The target was ketosteroid isomerase, an enzyme that shifts a double bond within steroid substrates. The site on it combined two loops with neighbouring stretches of helix, and the binder was a nanobody.

Target sequence: MTREEMDELFERHCAAEAANDVDAIMDTLAEDVEHDAVGDPQGTLRDPAAIAQRYRDLFDAISEDKMETVHRYYGEDFFVDESHWYGRATGTFLGIPGGNRPIDFRILHVCEIRDDKISRENVWLDTAAIMQQLTAPA

Starting nanobody: QLQLVESGGGLVQAGGSLRLSCTASGSIFAAGWFRQGPGKEREFVAYIWWRDGTLYYADSVKGRFTISRDNAKNTLYLQMNSLKSEDTAVYYCAALRENNWYDSVWGKGTRVTVSS

Structure prediction before any mutation:
């Protein structure tokens, strides 16, 4: 894929996430995708039904206002996106009731690509920053 | 199915100490304490990540409260020292199940009353 094609793929994936559209998210992922949310107790998921449920659980916990790319780096068949996520903790996240508080954090995606789809999504959240915000006085 | 049972609440004089316990019936990924004072929203007190032992405290309790665990008993503790009247609340134990990052199981709570 070209850089422009990788950007289009990732932007479609992120737009689906912002709309909480699990079917549209899954359409950007390979059937055999490896979904690795670092620190998630369930670890790496490869079952599409489990991955879809991970997204539904996430959308019950947080609501995105926006995500802004800080940097993006490209390989031949992968990209890395550094972004800043802004939104609210509308449910329980990392074990802490969110209370609809605004939260923001840095997020890193390492995405491998095969056949014009994401074949591995590796996501790193700044959980220290999230916990600091969730445990602060409202 | 994870269940949490708190104990150790009671009446204590200001400046005194009290130790709360929370025993879990299953595997825990993280756990902590929350409290709800009269007419107030439930608020965070202290939390521990089970595997690496990372600790979090609300600013209002730092230096006075200590969270700890006993893995052999699957039990979480809250040591409360230098108690103040504003610490009066129902204290709730909460935990993440080992395979769930987004949903906590809650105990029924234990009442702490701090008198002058």

Residues are numbered sequentially along each chain, without an antibody numbering scheme. The target's loops spanned V38 to Q42 and T92 to P97. One helix supplied R54, D57, L58 and A61, and another T127, A128, M131, Q132 and T135, with P137 just beyond. Every structure and every effect on binding described here was computed, and none was measured. Each mutant was built from, and compared with, the best design so far, the incumbent.

The first mutant carried Y102→F, at a tyrosine that lay against the target's D57, L58, A61 and F93. The swap was predicted neither to help nor to hurt binding, and it was not kept. Phenylalanine met the same residues, and binder W101 gained contact with target V38. The hydroxyl appeared dispensable.

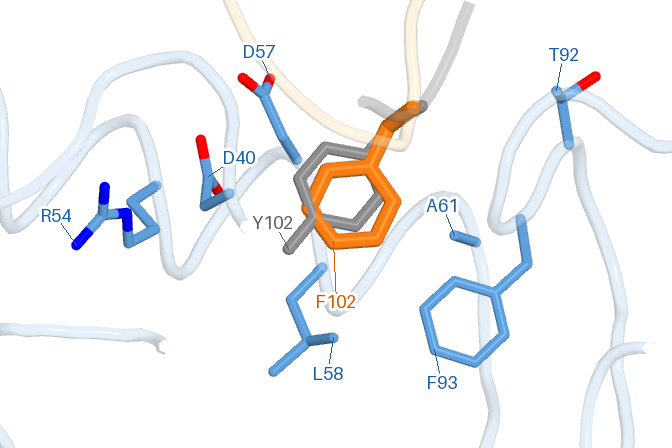
Y102→F beside target D57, L58, A61 and F93, with the old side chain gray, the new one orange and target residues blue. Each close-up shows one of several predicted models, with close polar atoms joined by dashes; some don't hold up in repeat predictions, and the text doesn't count them.

Y47→D/N99→S replaced a tyrosine resting on target G95 and I96 and an asparagine that grazed target P41 and Q42. The computed verdict was a large loss. No reliable pose emerged. A carboxylate beside nonpolar I96 may have been costly, but the two swaps could not be separated.

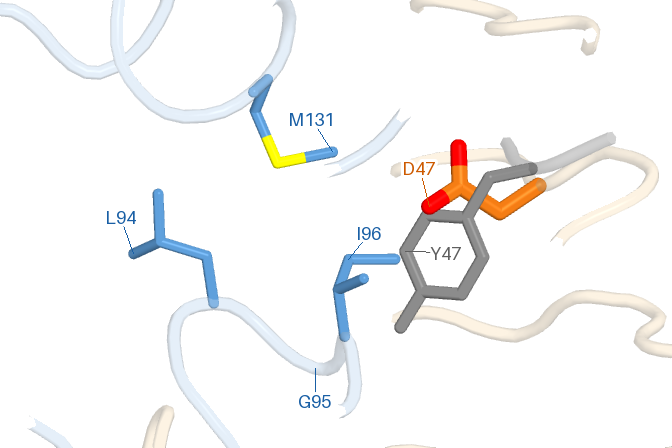
Y47→D with target L94, G95, I96 and M131.

Y56→V/Y102→R changed two tyrosines, the first against target M131 and the second against target D57, L58, A61 and F93. Predicted engagement fell far below the incumbent's. The nanobody could not be placed with confidence, and the removal of either ring might have been responsible.

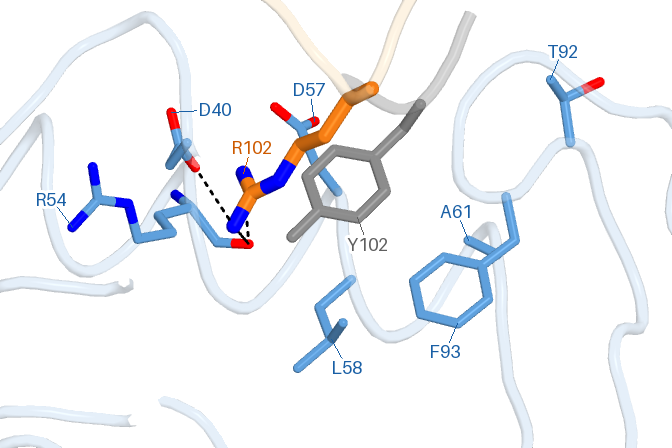
Y102→R among target R54, D57, L58, A61 and F93.

Y56→A cut the side chain on target M131 back to a methyl group. On evaluation, this was predicted to hurt binding severely. The pose was uncertain, but methionine sits favourably against aromatic rings, and alanine probably could not replace that surface.

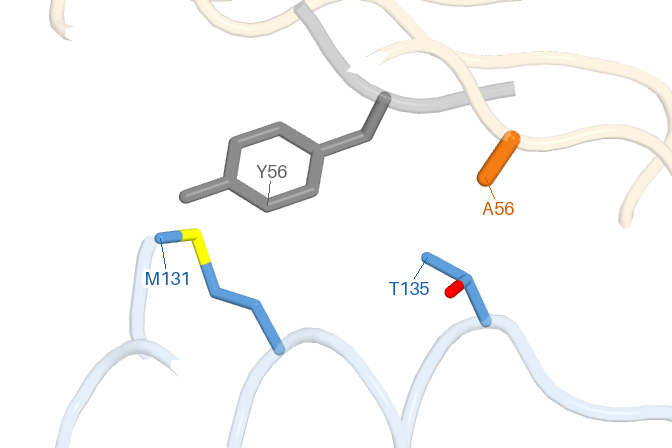
Y56→A next to target M131 and T135.

W49→F/Y102→F altered the tryptophan on target L94 and the tyrosine on target D57, L58, A61 and F93. The predicted verdict was neutral, and the starting design remained the incumbent. F49 now met target M131 instead, while F102 kept the tyrosine's partners. Both positions seemed to tolerate a different aromatic ring.

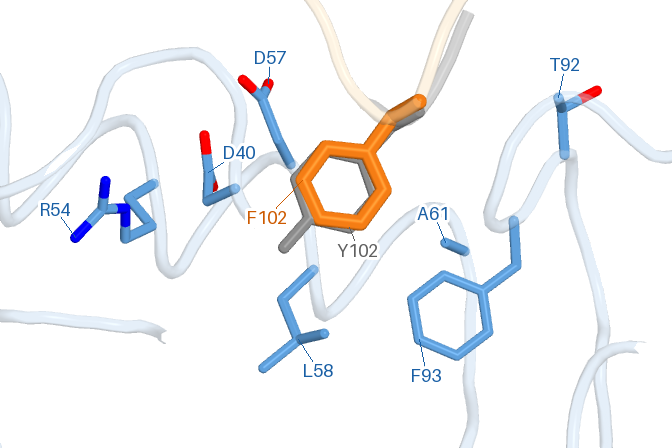
The Y102→F swap with target D57, L58, A61 and F93.

S104→Y replaced a serine that hydrogen-bonded to the backbone of target G95. Modelled engagement was greatly reduced. No dependable complex resulted, possibly because tyrosine was too large to fit beside the loop and held its hydroxyl too far out to preserve the bond.

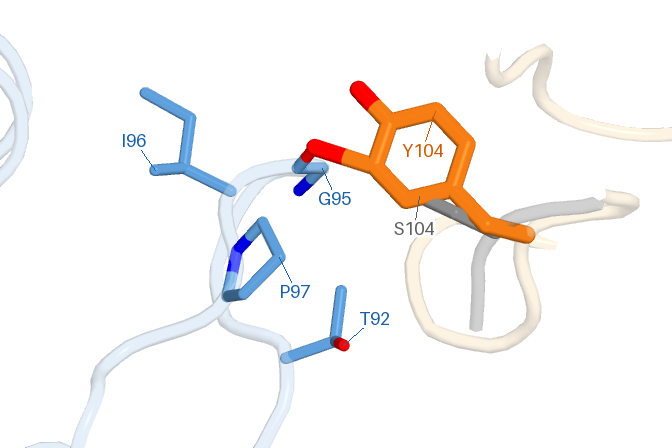
S104→Y beside target T92, G95, I96 and P97.

N100→F changed an asparagine that only brushed target P41. It was predicted to help binding, and the mutant became the incumbent. F100 lay against target D57, while binder Y47 lost its close contact with target G95. The ring probably added useful surface against the helix, since even an aspartate offers carbon atoms to rest on.

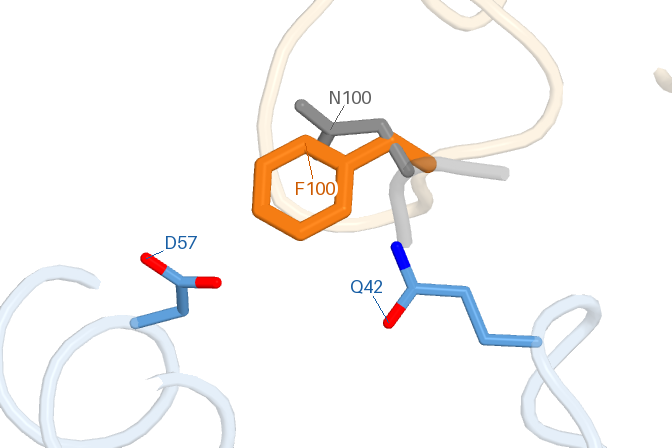
N100→F with target Q42 and D57.

T54→I/S104→N involved a threonine with no lasting target contact and the serine bonded to the backbone of target G95. The computed verdict was a gain, and both swaps were carried forward. I54 still had no steady partner, whereas N104 kept the hydrogen bond and also fitted against G95. Binder W49 gained contact with target M131, and binder L96 with target L94 and G95. Binder F34 and W106 released target I96 and P97 respectively, and binder W101 lost a backbone bond to target G95. A closer fit of the amide to the loop was a plausible cause, although neither swap was tested alone.

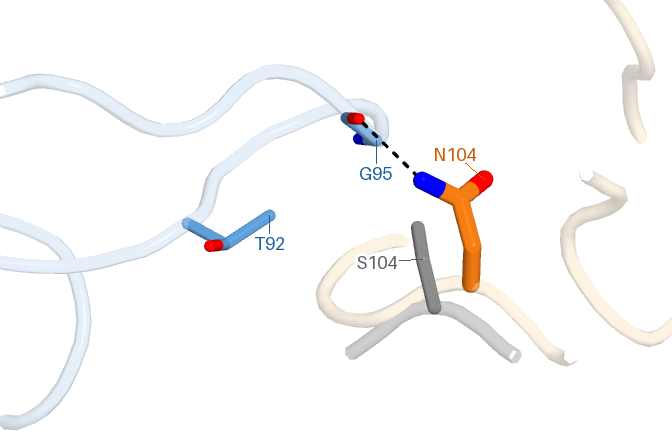
S104→N next to target T92 and G95.

F29→S/Y102→M replaced the ring on target P41 and the ring on target D57, L58, A61 and F93. In this incumbent, Y102 also shared a backbone hydrogen bond with target G95. Predicted engagement dropped sharply. The pose shifted, leaving S29 on P41 but M102 only skimming target D57 and T92. New contacts formed elsewhere, but binder L96, F100 and W101 lost target L94, D57 and G39 respectively. Flexible methionine may have been a poor substitute for a flat ring, though the serine could also have contributed.

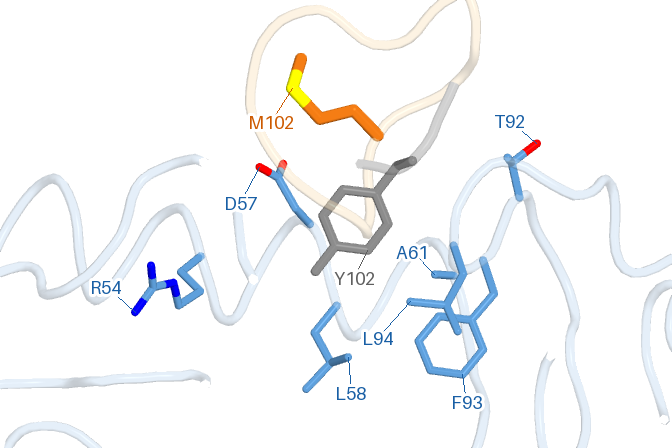
Y102→M among target D57, L58, A61, T92 and F93.

Y56→V, on its own, changed the tyrosine lying on target M131. The evaluation predicted severe harm to binding. No trustworthy pose was found. Taken with the alanine result, this suggested that a small nonpolar group lacked the reach or breadth needed here.

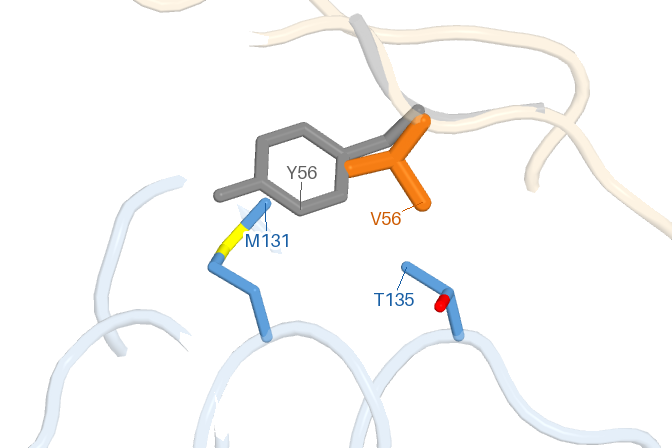
Y56→V beside target M131 and T135.

N99→E put an acid in place of the asparagine that lightly touched target P41 and Q42. The predicted verdict was a heavy loss. E99 made a backbone hydrogen bond to Q42, and binder W101 lost contact with target F93. These contacts hardly explained so large an effect, although repulsion from the target's D40 and D57 was a possibility.

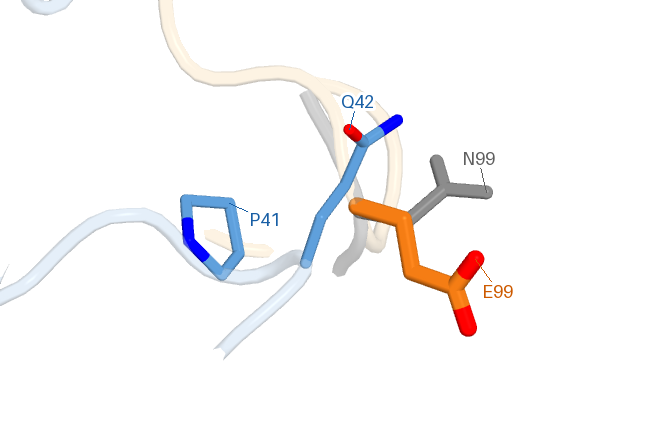
N99→E with target P41 and Q42.

D103→W replaced an aspartate in marginal contact with target T92. Computed engagement was far weaker than the incumbent's. With no credible pose, the reason stayed open: the indole may have crowded the target loop, or the aspartate may have helped shape the binder's own.

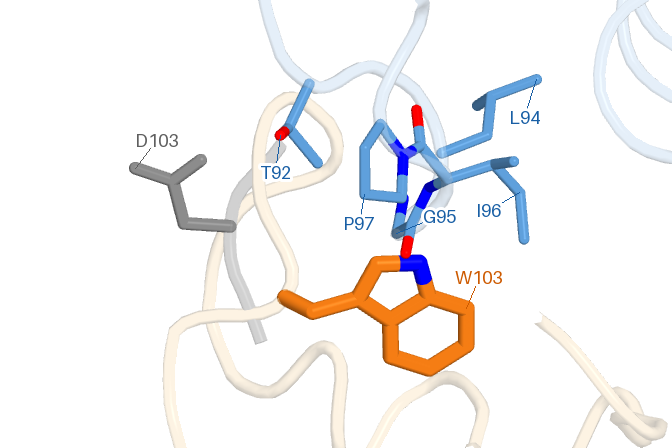
D103→W, laid onto the earlier design's pose, near target T92, L94, G95, I96 and P97.

Y47→L changed a tyrosine that by then only grazed target L94 and G95. It was predicted to hurt binding badly. L47 made glancing contact with target G95, I96 and M131. Binder F34 and W106 regained target I96 and P97, but binder L96 lost target L94, and binder W101 lost target F93 and T127. The tyrosine may therefore have helped position its neighbours.

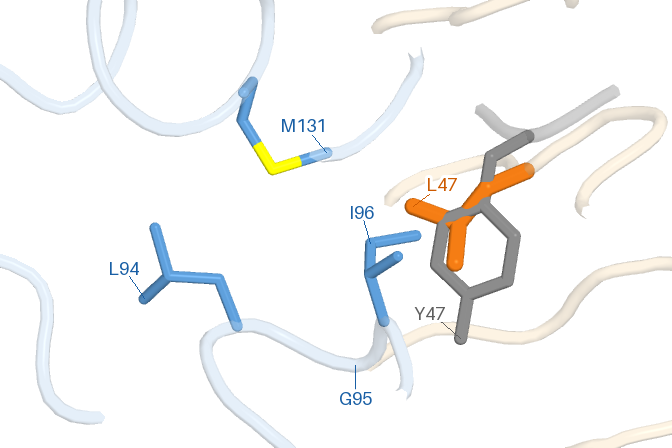
Y47→L beside target L94, G95, I96 and M131.

Y56→V/E98→G altered the tyrosine on target M131 and a glutamate that scarcely reached target P41. The computed verdict was a large loss. The complex had no reliable arrangement. Valine alone had produced a similar result, so the glycine's own effect could not be read.

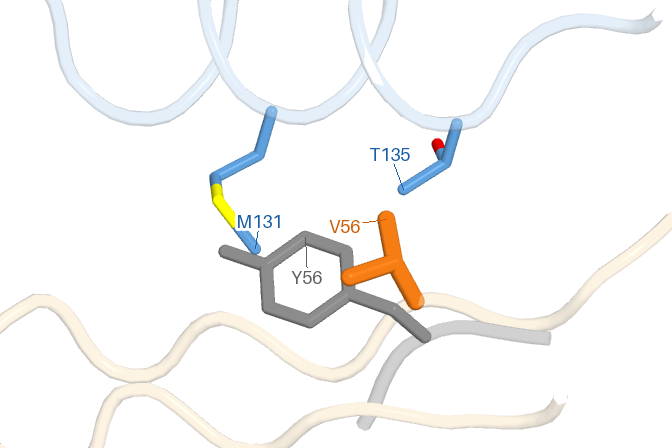
The Y56→V swap with target M131 and T135.

Y47→I put a β-branched side chain where the tyrosine brushed target L94 and G95. Predicted engagement was much reduced. The nanobody's placement became uncertain. As with leucine, hydrophobicity alone apparently could not stand in for the tyrosine's shape or hydroxyl.

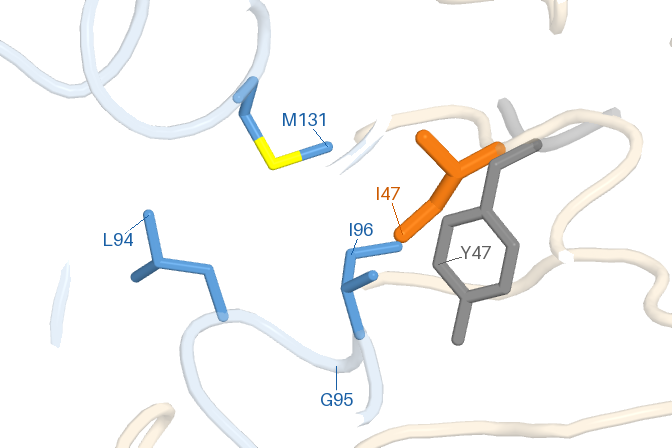
Y47→I among target L94, G95, I96 and M131.

F29→L exchanged the ring on target P41 for an aliphatic side chain. The swap was predicted to help binding, and this mutant became the incumbent. L29 still rested on P41, so the contacts did not explain the gain. Leucine may simply have fitted the proline more comfortably.

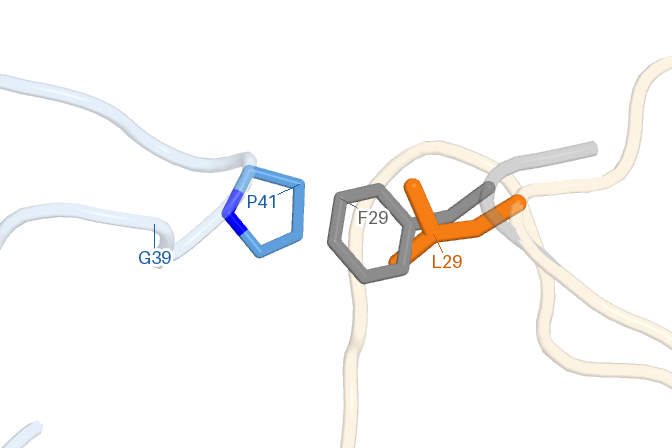
F29→L next to target G39 and P41.

N99→Q/Y102→T changed an asparagine that now made a backbone hydrogen bond to target Q42, along with the tyrosine that met target D57, L58, A61 and F93 and bonded to the G95 backbone. The predicted verdict was a steep loss. In a shifted pose, Q99 only skimmed target D40, P41, Q42 and D57, and T102 barely reached target D57 and T92. Binder F100 moved from target D57 to G39 and L94, binder Y47 picked up target M131, and binder W101 lost target G39 and D40. Removing the ring at 102 was a likely cause, though it was not isolated.

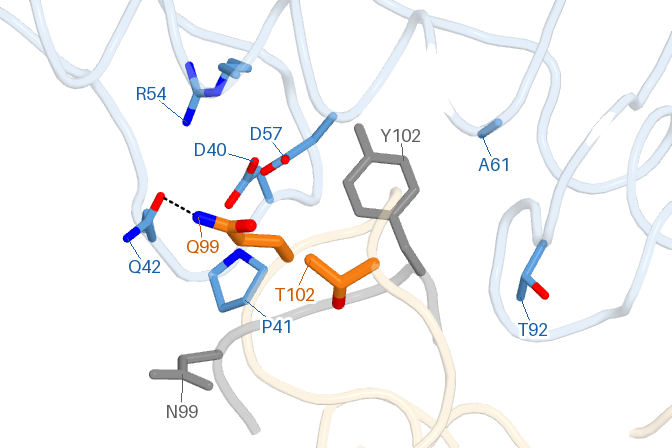
N99→Q/Y102→T with target D40, P41, Q42, D57 and T92.

The best design overall carried F29→L/T54→I/N100→F/S104→N. It was predicted to bind far better than the starting nanobody, and its interface was modelled with confidence.

Final nanobody: QLQLVESGGGLVQAGGSLRLSCTASGSILAAGWFRQGPGKEREFVAYIWWRDGILYYADSVKGRFTISRDNAKNTLYLQMNSLKSEDTAVYYCAALRENFWYDNVWGKGTRVTVSS

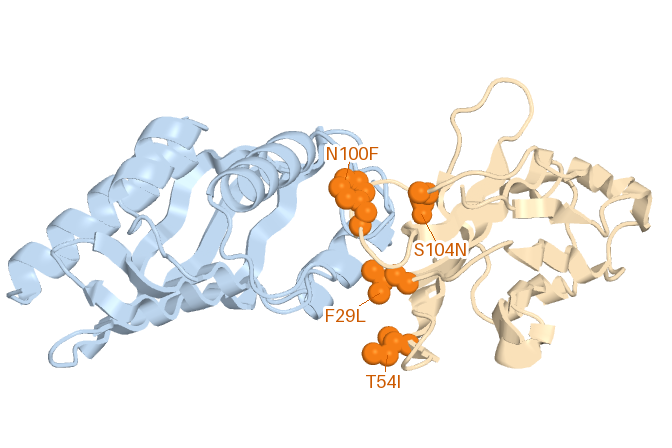
The whole final complex, with the target pale blue, the binder pale orange and side chains that differ from the start as orange spheres.

The predictions favoured a binder that covered this site with aromatic and aliphatic side chains while hydrogen-bonding to exposed loop backbone. Binder W101 bridged the target's G39 to P41, F93, L94 and T127, and binder Y102 spanned target D57, L58, A61 and F93. Their backbones bonded to target L94 and G95 respectively. Binder F34, F44 and L96 covered the target from L94 to P97, although they, like W101, were never varied.

Among the binder positions tested, the preferred side chains were tyrosine at 47 and 56, tyrosine or phenylalanine at 102, phenylalanine at 100 and leucine at 29, with tryptophan or phenylalanine accepted at 49. Position 104 appeared to need a compact hydrogen-bonding residue, with asparagine favoured in the company of I54. The predictions argued against smaller aliphatic residues at 47 and 56, bulky rings at 103 and 104, and glutamate at 99. Every mutant lacking a ring at 102 also fared poorly, though each carried a second swap.